# A helical minibinder against a Butyrivibrio phosphoesterase

Target, a phosphoesterase from Butyrivibrio (possibly one domain of it): MIKAIVFSDSHGQQAYMKQKIKDESPFDVLIHAGDLEDTLEGVLGPVDYHTHIVKGNCDYGRDVPLEKIFKLGGRTVLLLHGHSCNNTHCHPGMDMNRMVYYAQSKGCDMLIYGHTHIPHYEVLDDGFIILNPGSISLPRQSDMKKMYAVLEVEDKEVTVTHKSYEN

Starting binder, 79 residues: MSRKGKPPLPPEERARELARLEARLAELLREFRQRIGRILRRGAEEGDVEAAAFYIGEVTMDTMASVAFLAFMFEDVMQ

The binder lays two helices across a site made mostly of target loops, including His11 to Gln13, Lys55 to Gly61 and Ser137 to Lys146. All structures and effects on binding described here come from computation, and none is measured. Each trial makes one mutation in the running best and is compared with it.

## Trial 1: V59D

Binder Val59, in helix 2, rests against target Cys58, so what happens when it becomes aspartate?

The variant is predicted to bind far worse and is dropped. It has no reliable modelled pose, but a plausible cost is burying a charge near the target's acidic Glu37.

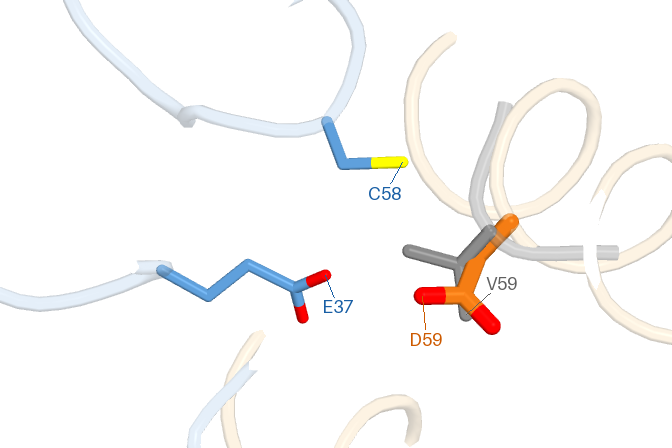
V59D laid onto the earlier design's pose, with the old side chain gray, the new one orange and target Glu37 and Cys58 blue. Dashes in these pictures mark polar contacts in a single prediction; the text counts only contacts that most of the models share.

## Trial 2: M1Q

What does glutamine do in place of Met1, which sits in the binder's opening loop and touches target Ser142?

It outperforms the start in silico and becomes the running best. Gln1 forms a hydrogen bond with target Ser142, suggesting that an amide suits this polar neighbour better than methionine does.

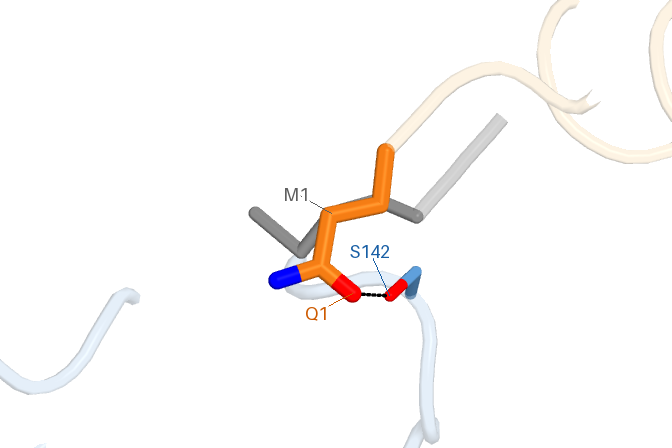
M1Q beside target Ser142.

## Trial 3: F69D

Phe69 in binder helix 2 lies against target Arg140, Gln141 and Met144. How does aspartate compare?

Predicted binding is far worse, so Phe69 stays. Asp69 only grazes target Arg140. Binder Leu21 and Arg24 lose their packing on target Met144 and Pro139 respectively, although binder Met73 reaches Met144. A short acid probably cannot replace the ring's broad surface.

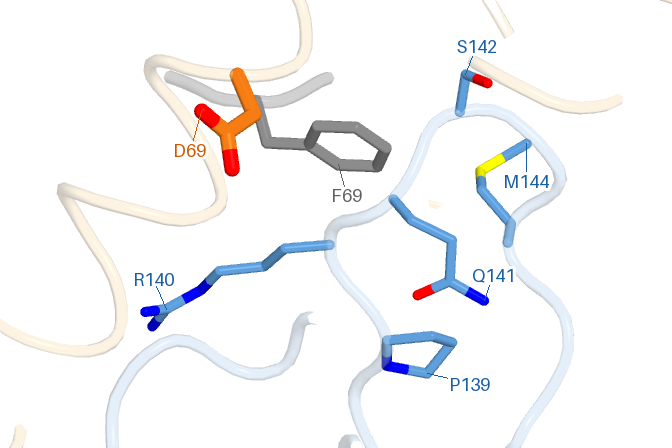
F69D with target Arg140, Gln141 and Met144.

## Trial 4: R24Y

In the running best, Arg24 of helix 1 contacts target Pro139 and Met144 and sits near the similarly charged Lys146. What follows from a tyrosine here?

This design is predicted to bind better, and R24Y is carried forward alongside M1Q. Tyr24 keeps the packing and hydrogen bonds to the backbone of target Pro139. Binder Glu27 gains a salt bridge with target Lys146, and binder Leu28 meets target Leu138. Relief of charge repulsion and a closer fit may both contribute.

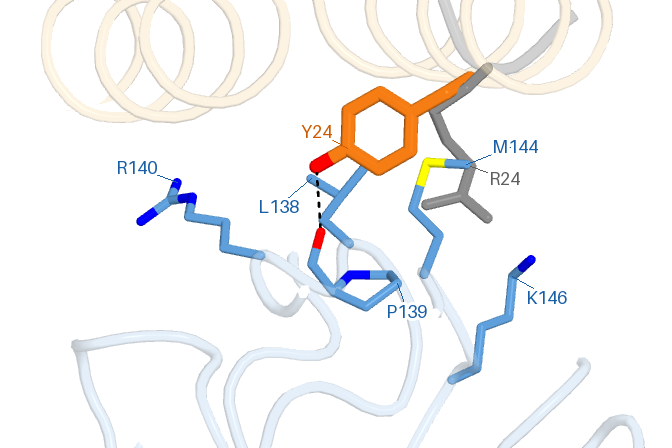
R24Y among target Leu138, Pro139, Met144 and Lys146.

## Trial 5: V59Y

How does tyrosine fare in place of binder Val59, next to target Cys58?

It underperforms in silico and is not kept. Tyr59 still touches Cys58 and adds packing and a hydrogen bond with target Glu37. However, binder Tyr55 loses its hydrogen bond to target Lys55, and binder Glu58 no longer rests on target Asn57 and Cys58. The larger ring seems to unsettle its neighbours.

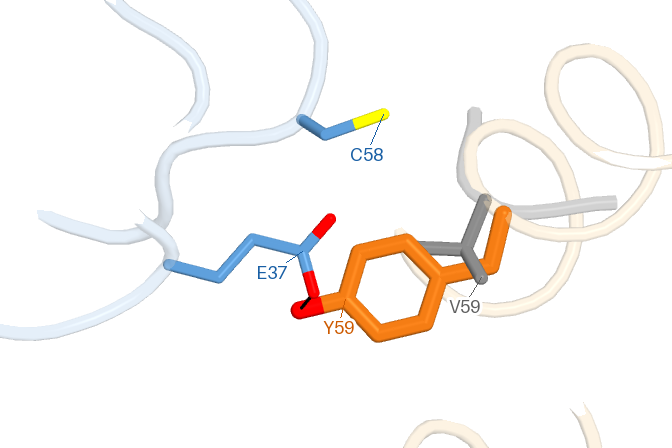
V59Y with target Glu37 and Cys58.

## Trial 6: A65E

Ala65 in binder helix 2 only brushes target Arg140. What does glutamate do here?

Predicted binding is about the same, and Ala65 remains. Glu65 forms a salt bridge with Arg140, while binder Gln1 loses packing against target Ser142. The new ion pair may only repay the cost of taking its charges out of water.

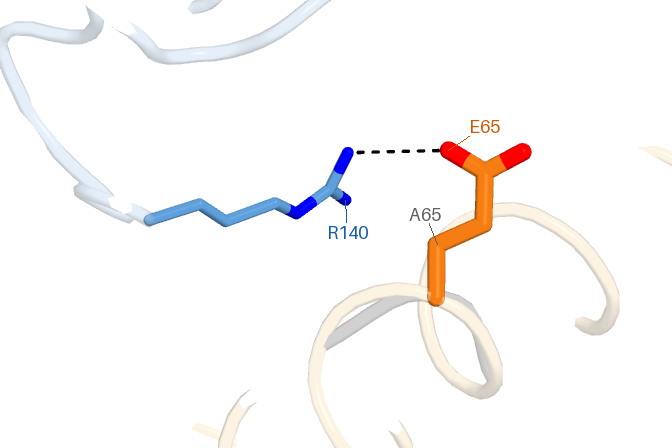
A65E beside target Arg140.

## Trial 7: V59W

What if tryptophan replaces binder Val59 at its contact with target Cys58?

The variant underperforms by a wide margin in silico and is discarded. Trp59 lies against target His11 instead. Binder Arg35 gives up its packing on His11 to touch target Cys58 and hydrogen bond to its backbone. This exchange suggests that the indole is too large for valine's space.

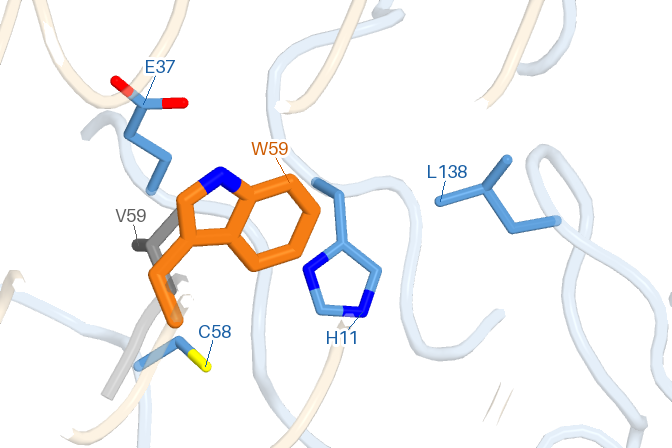
V59W among target His11, Glu37, Cys58 and Leu138.

## Trial 8: F69E

What does glutamate do where binder Phe69 covers target Arg140, Gln141 and Met144?

It is predicted to bind worse, leaving the running best unchanged. Of those partners, Glu69 retains only Arg140. Binder Glu31 gains contact with target Leu138, and binder Gln1 loses packing on target Ser142. Glutamate's extra length may explain why it costs less than aspartate, though neither matches the ring's coverage.

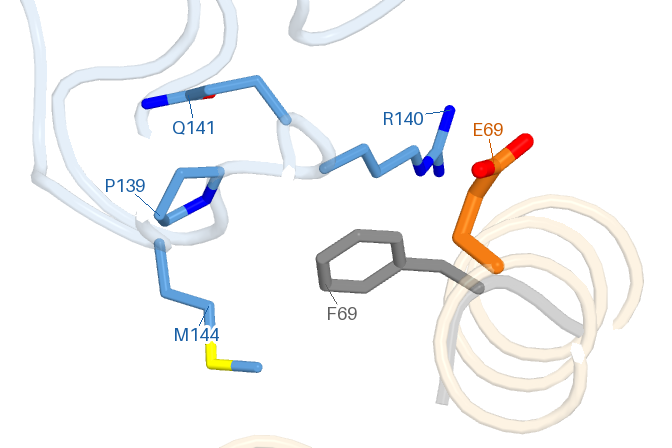
F69E with target Arg140, Gln141 and Met144.

## Trial 9: R30M

Arg30 in binder helix 1 lightly touches target Gln13. How does methionine compare?

The two are about level in silico, so Arg30 stays. Met30 makes similarly faint contact, and binder Glu31 picks up target Leu138. Position 30 appears too peripheral to matter much.

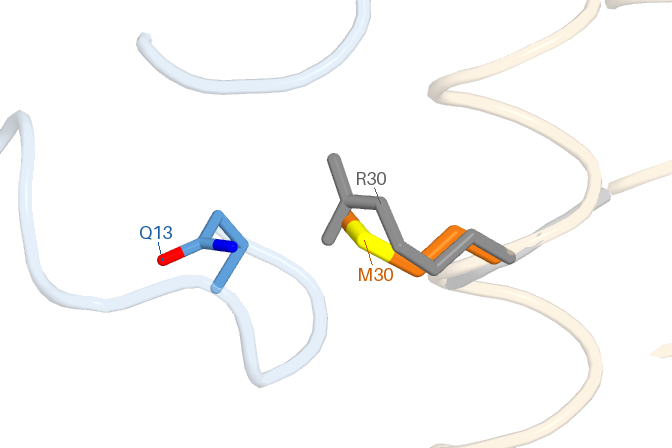
R30M near target Gln13.

## Trial 10: S66R

Ser66 in binder helix 2 hydrogen bonds to target Arg140. What happens with arginine in its place?

Far worse binding is predicted, and the mutation is dropped. No dependable pose emerges, so contacts cannot explain the result. A long, positive side chain could both crowd and repel Arg140.

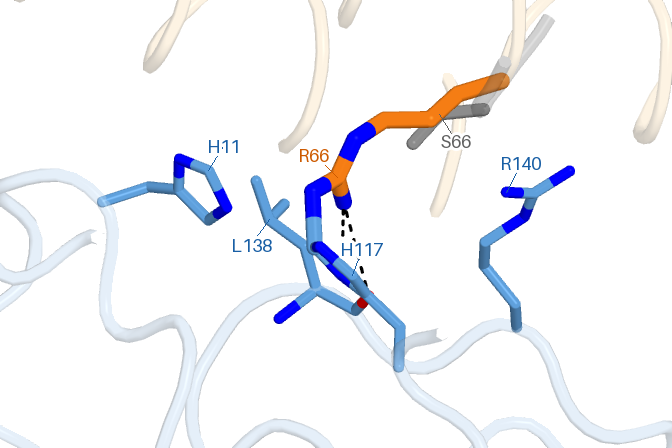
S66R with target His11, His117, Leu138 and Arg140.

## Trial 11: M61L

Met61 in binder helix 2 has no consistent partner on the target. What does leucine change?

Predicted binding hardly moves, and Met61 is retained. Leu61 also lacks a lasting contact, which probably explains why the two hydrophobic side chains perform alike.

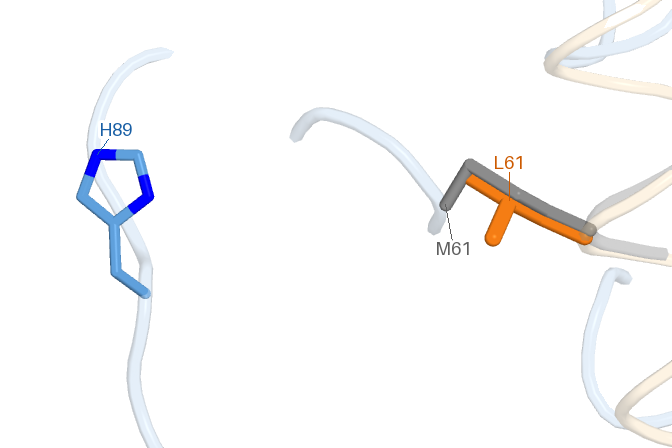
M61L with target His89.

## Trial 12: R30S

What comes of shortening binder Arg30, which grazes target Gln13, to serine?

The variant roughly ties with the running best in silico and is not adopted. Ser30 has no regular target contact, and binder Gln1 loses packing on target Ser142. Arginine's length and charge seem to add little here.

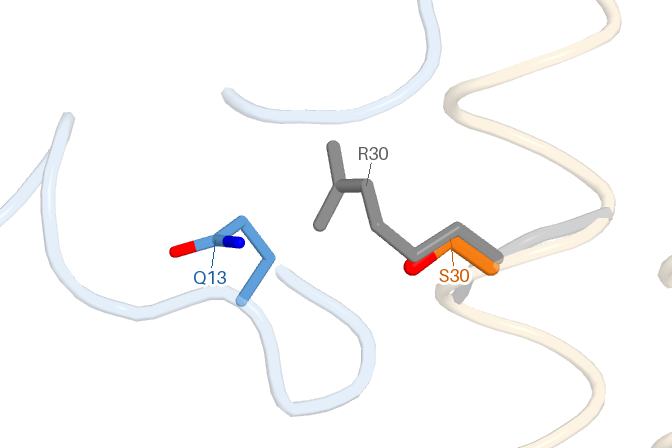
R30S with target Gln13.

## Trial 13: A65I

How does isoleucine fare in place of binder Ala65, at the edge of target Arg140?

Predicted binding is essentially unchanged, so alanine stays. Ile65 settles against Arg140, and binder Glu31 against target Leu138. As with glutamate at this position, the added contact brings no clear computed benefit.

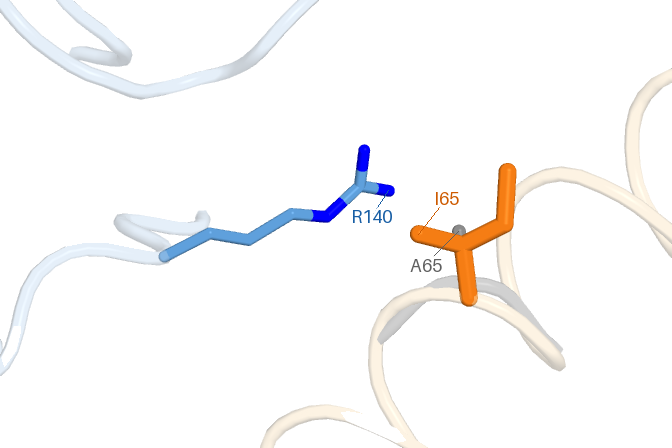
A65I beside target Arg140.

## Trial 14: S66Q

What if glutamine replaces binder Ser66, a hydrogen bond partner of target Arg140?

The design underperforms in silico, and Ser66 is kept. Gln66 hydrogen bonds to target Arg140 and the backbone of Leu138 and Pro139, and it presses against Leu138 and Arg140. Binder Met73 gains target Met144, but binder Leu28 loses target Leu138. Together with the arginine result, this suggests that bulk here costs more than extra bonds return.

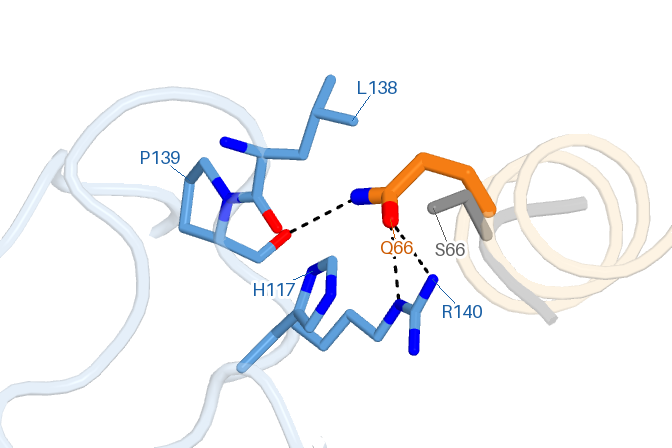
S66Q among target His117, Leu138, Pro139 and Arg140.

## Trial 15: R42L

Arg42 in binder helix 1 leans on target Tyr60 and hydrogen bonds to its backbone. How does leucine compare?

It performs about equally in silico and is not carried forward. Leu42 keeps the packing without the hydrogen bond. Binder Arg38 gains a bond to the backbone of target Glu37, perhaps compensating, while binder Gln1 loses packing on target Ser142.

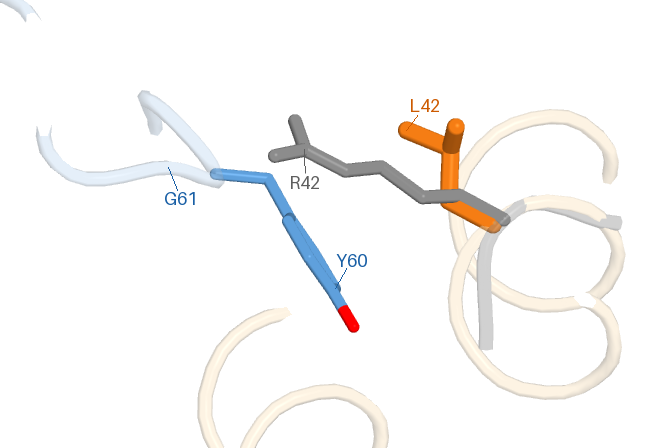
R42L beside target Tyr60 and Gly61.

## Trial 16: R30L

What does leucine do in place of binder Arg30, with its faint contact to target Gln13?

The prediction stays about where it was, and so does the running best. Leu30 makes no persistent contact, again suggesting that this position contributes little.

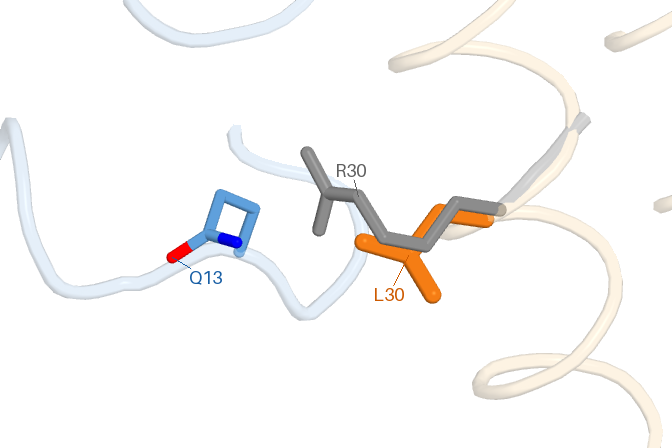
R30L with target Gln13.

## Trial 17: D48N

Asp48, in the loop between the binder's helices, skims target Tyr60. What happens when it becomes asparagine?

No clear change in binding is predicted, and Asp48 remains. Asn48 touches Tyr60 just as lightly, so the charge probably matters little.

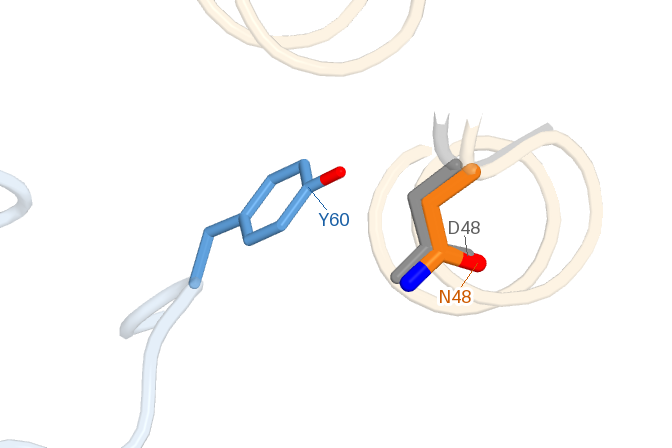
D48N near target Tyr60.

## The overall best design

The best design carries M1Q and R24Y and is predicted to bind far better than the start, with a confidently modelled interface.

Its sequence: QSRKGKPPLPPEERARELARLEAYLAELLREFRQRIGRILRRGAEEGDVEAAAFYIGEVTMDTMASVAFLAFMFEDVMQ

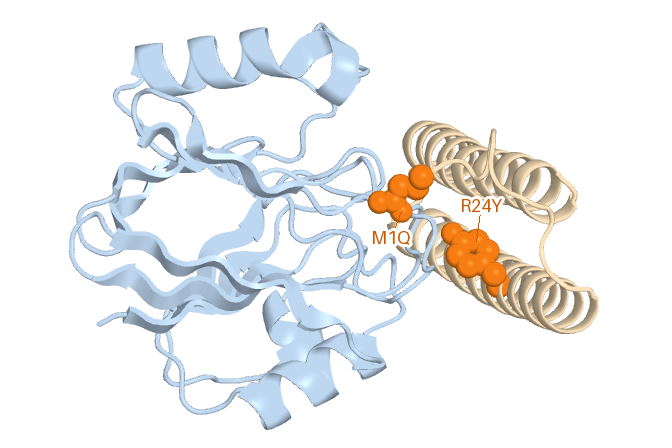
The whole complex, with the target pale blue, the binder pale orange and the mutated side chains Gln1 and Tyr24 as orange spheres.

## What this target wants from a binder

Along the target's Leu138 to Lys146 stretch, the predictions favor aromatic side chains at binder positions 24 and 69: tyrosine against target Pro139 and Met144, and phenylalanine across Arg140, Gln141 and Met144. They also favor glutamine at position 1 to bond with target Ser142, and a small serine at 66 to bond with Arg140. Against target Cys58, compact, nonpolar valine is preferred at 59.

The modelled interface also includes binder Arg35 at target His11 and Glu37, binder Tyr55 along target Cys58 to Tyr60, and binder Asp62 paired with target Arg140, though no trial tests these positions.

The predictions argue against an acid or a large ring at 59, acids at 69, long side chains at 66, and arginine at 24 near target Lys146. Binder positions 30, 42, 48, 61 and 65 tolerate the mutations tried without clear gain. A side chain's fit to its space appears to matter more than simply adding contacts.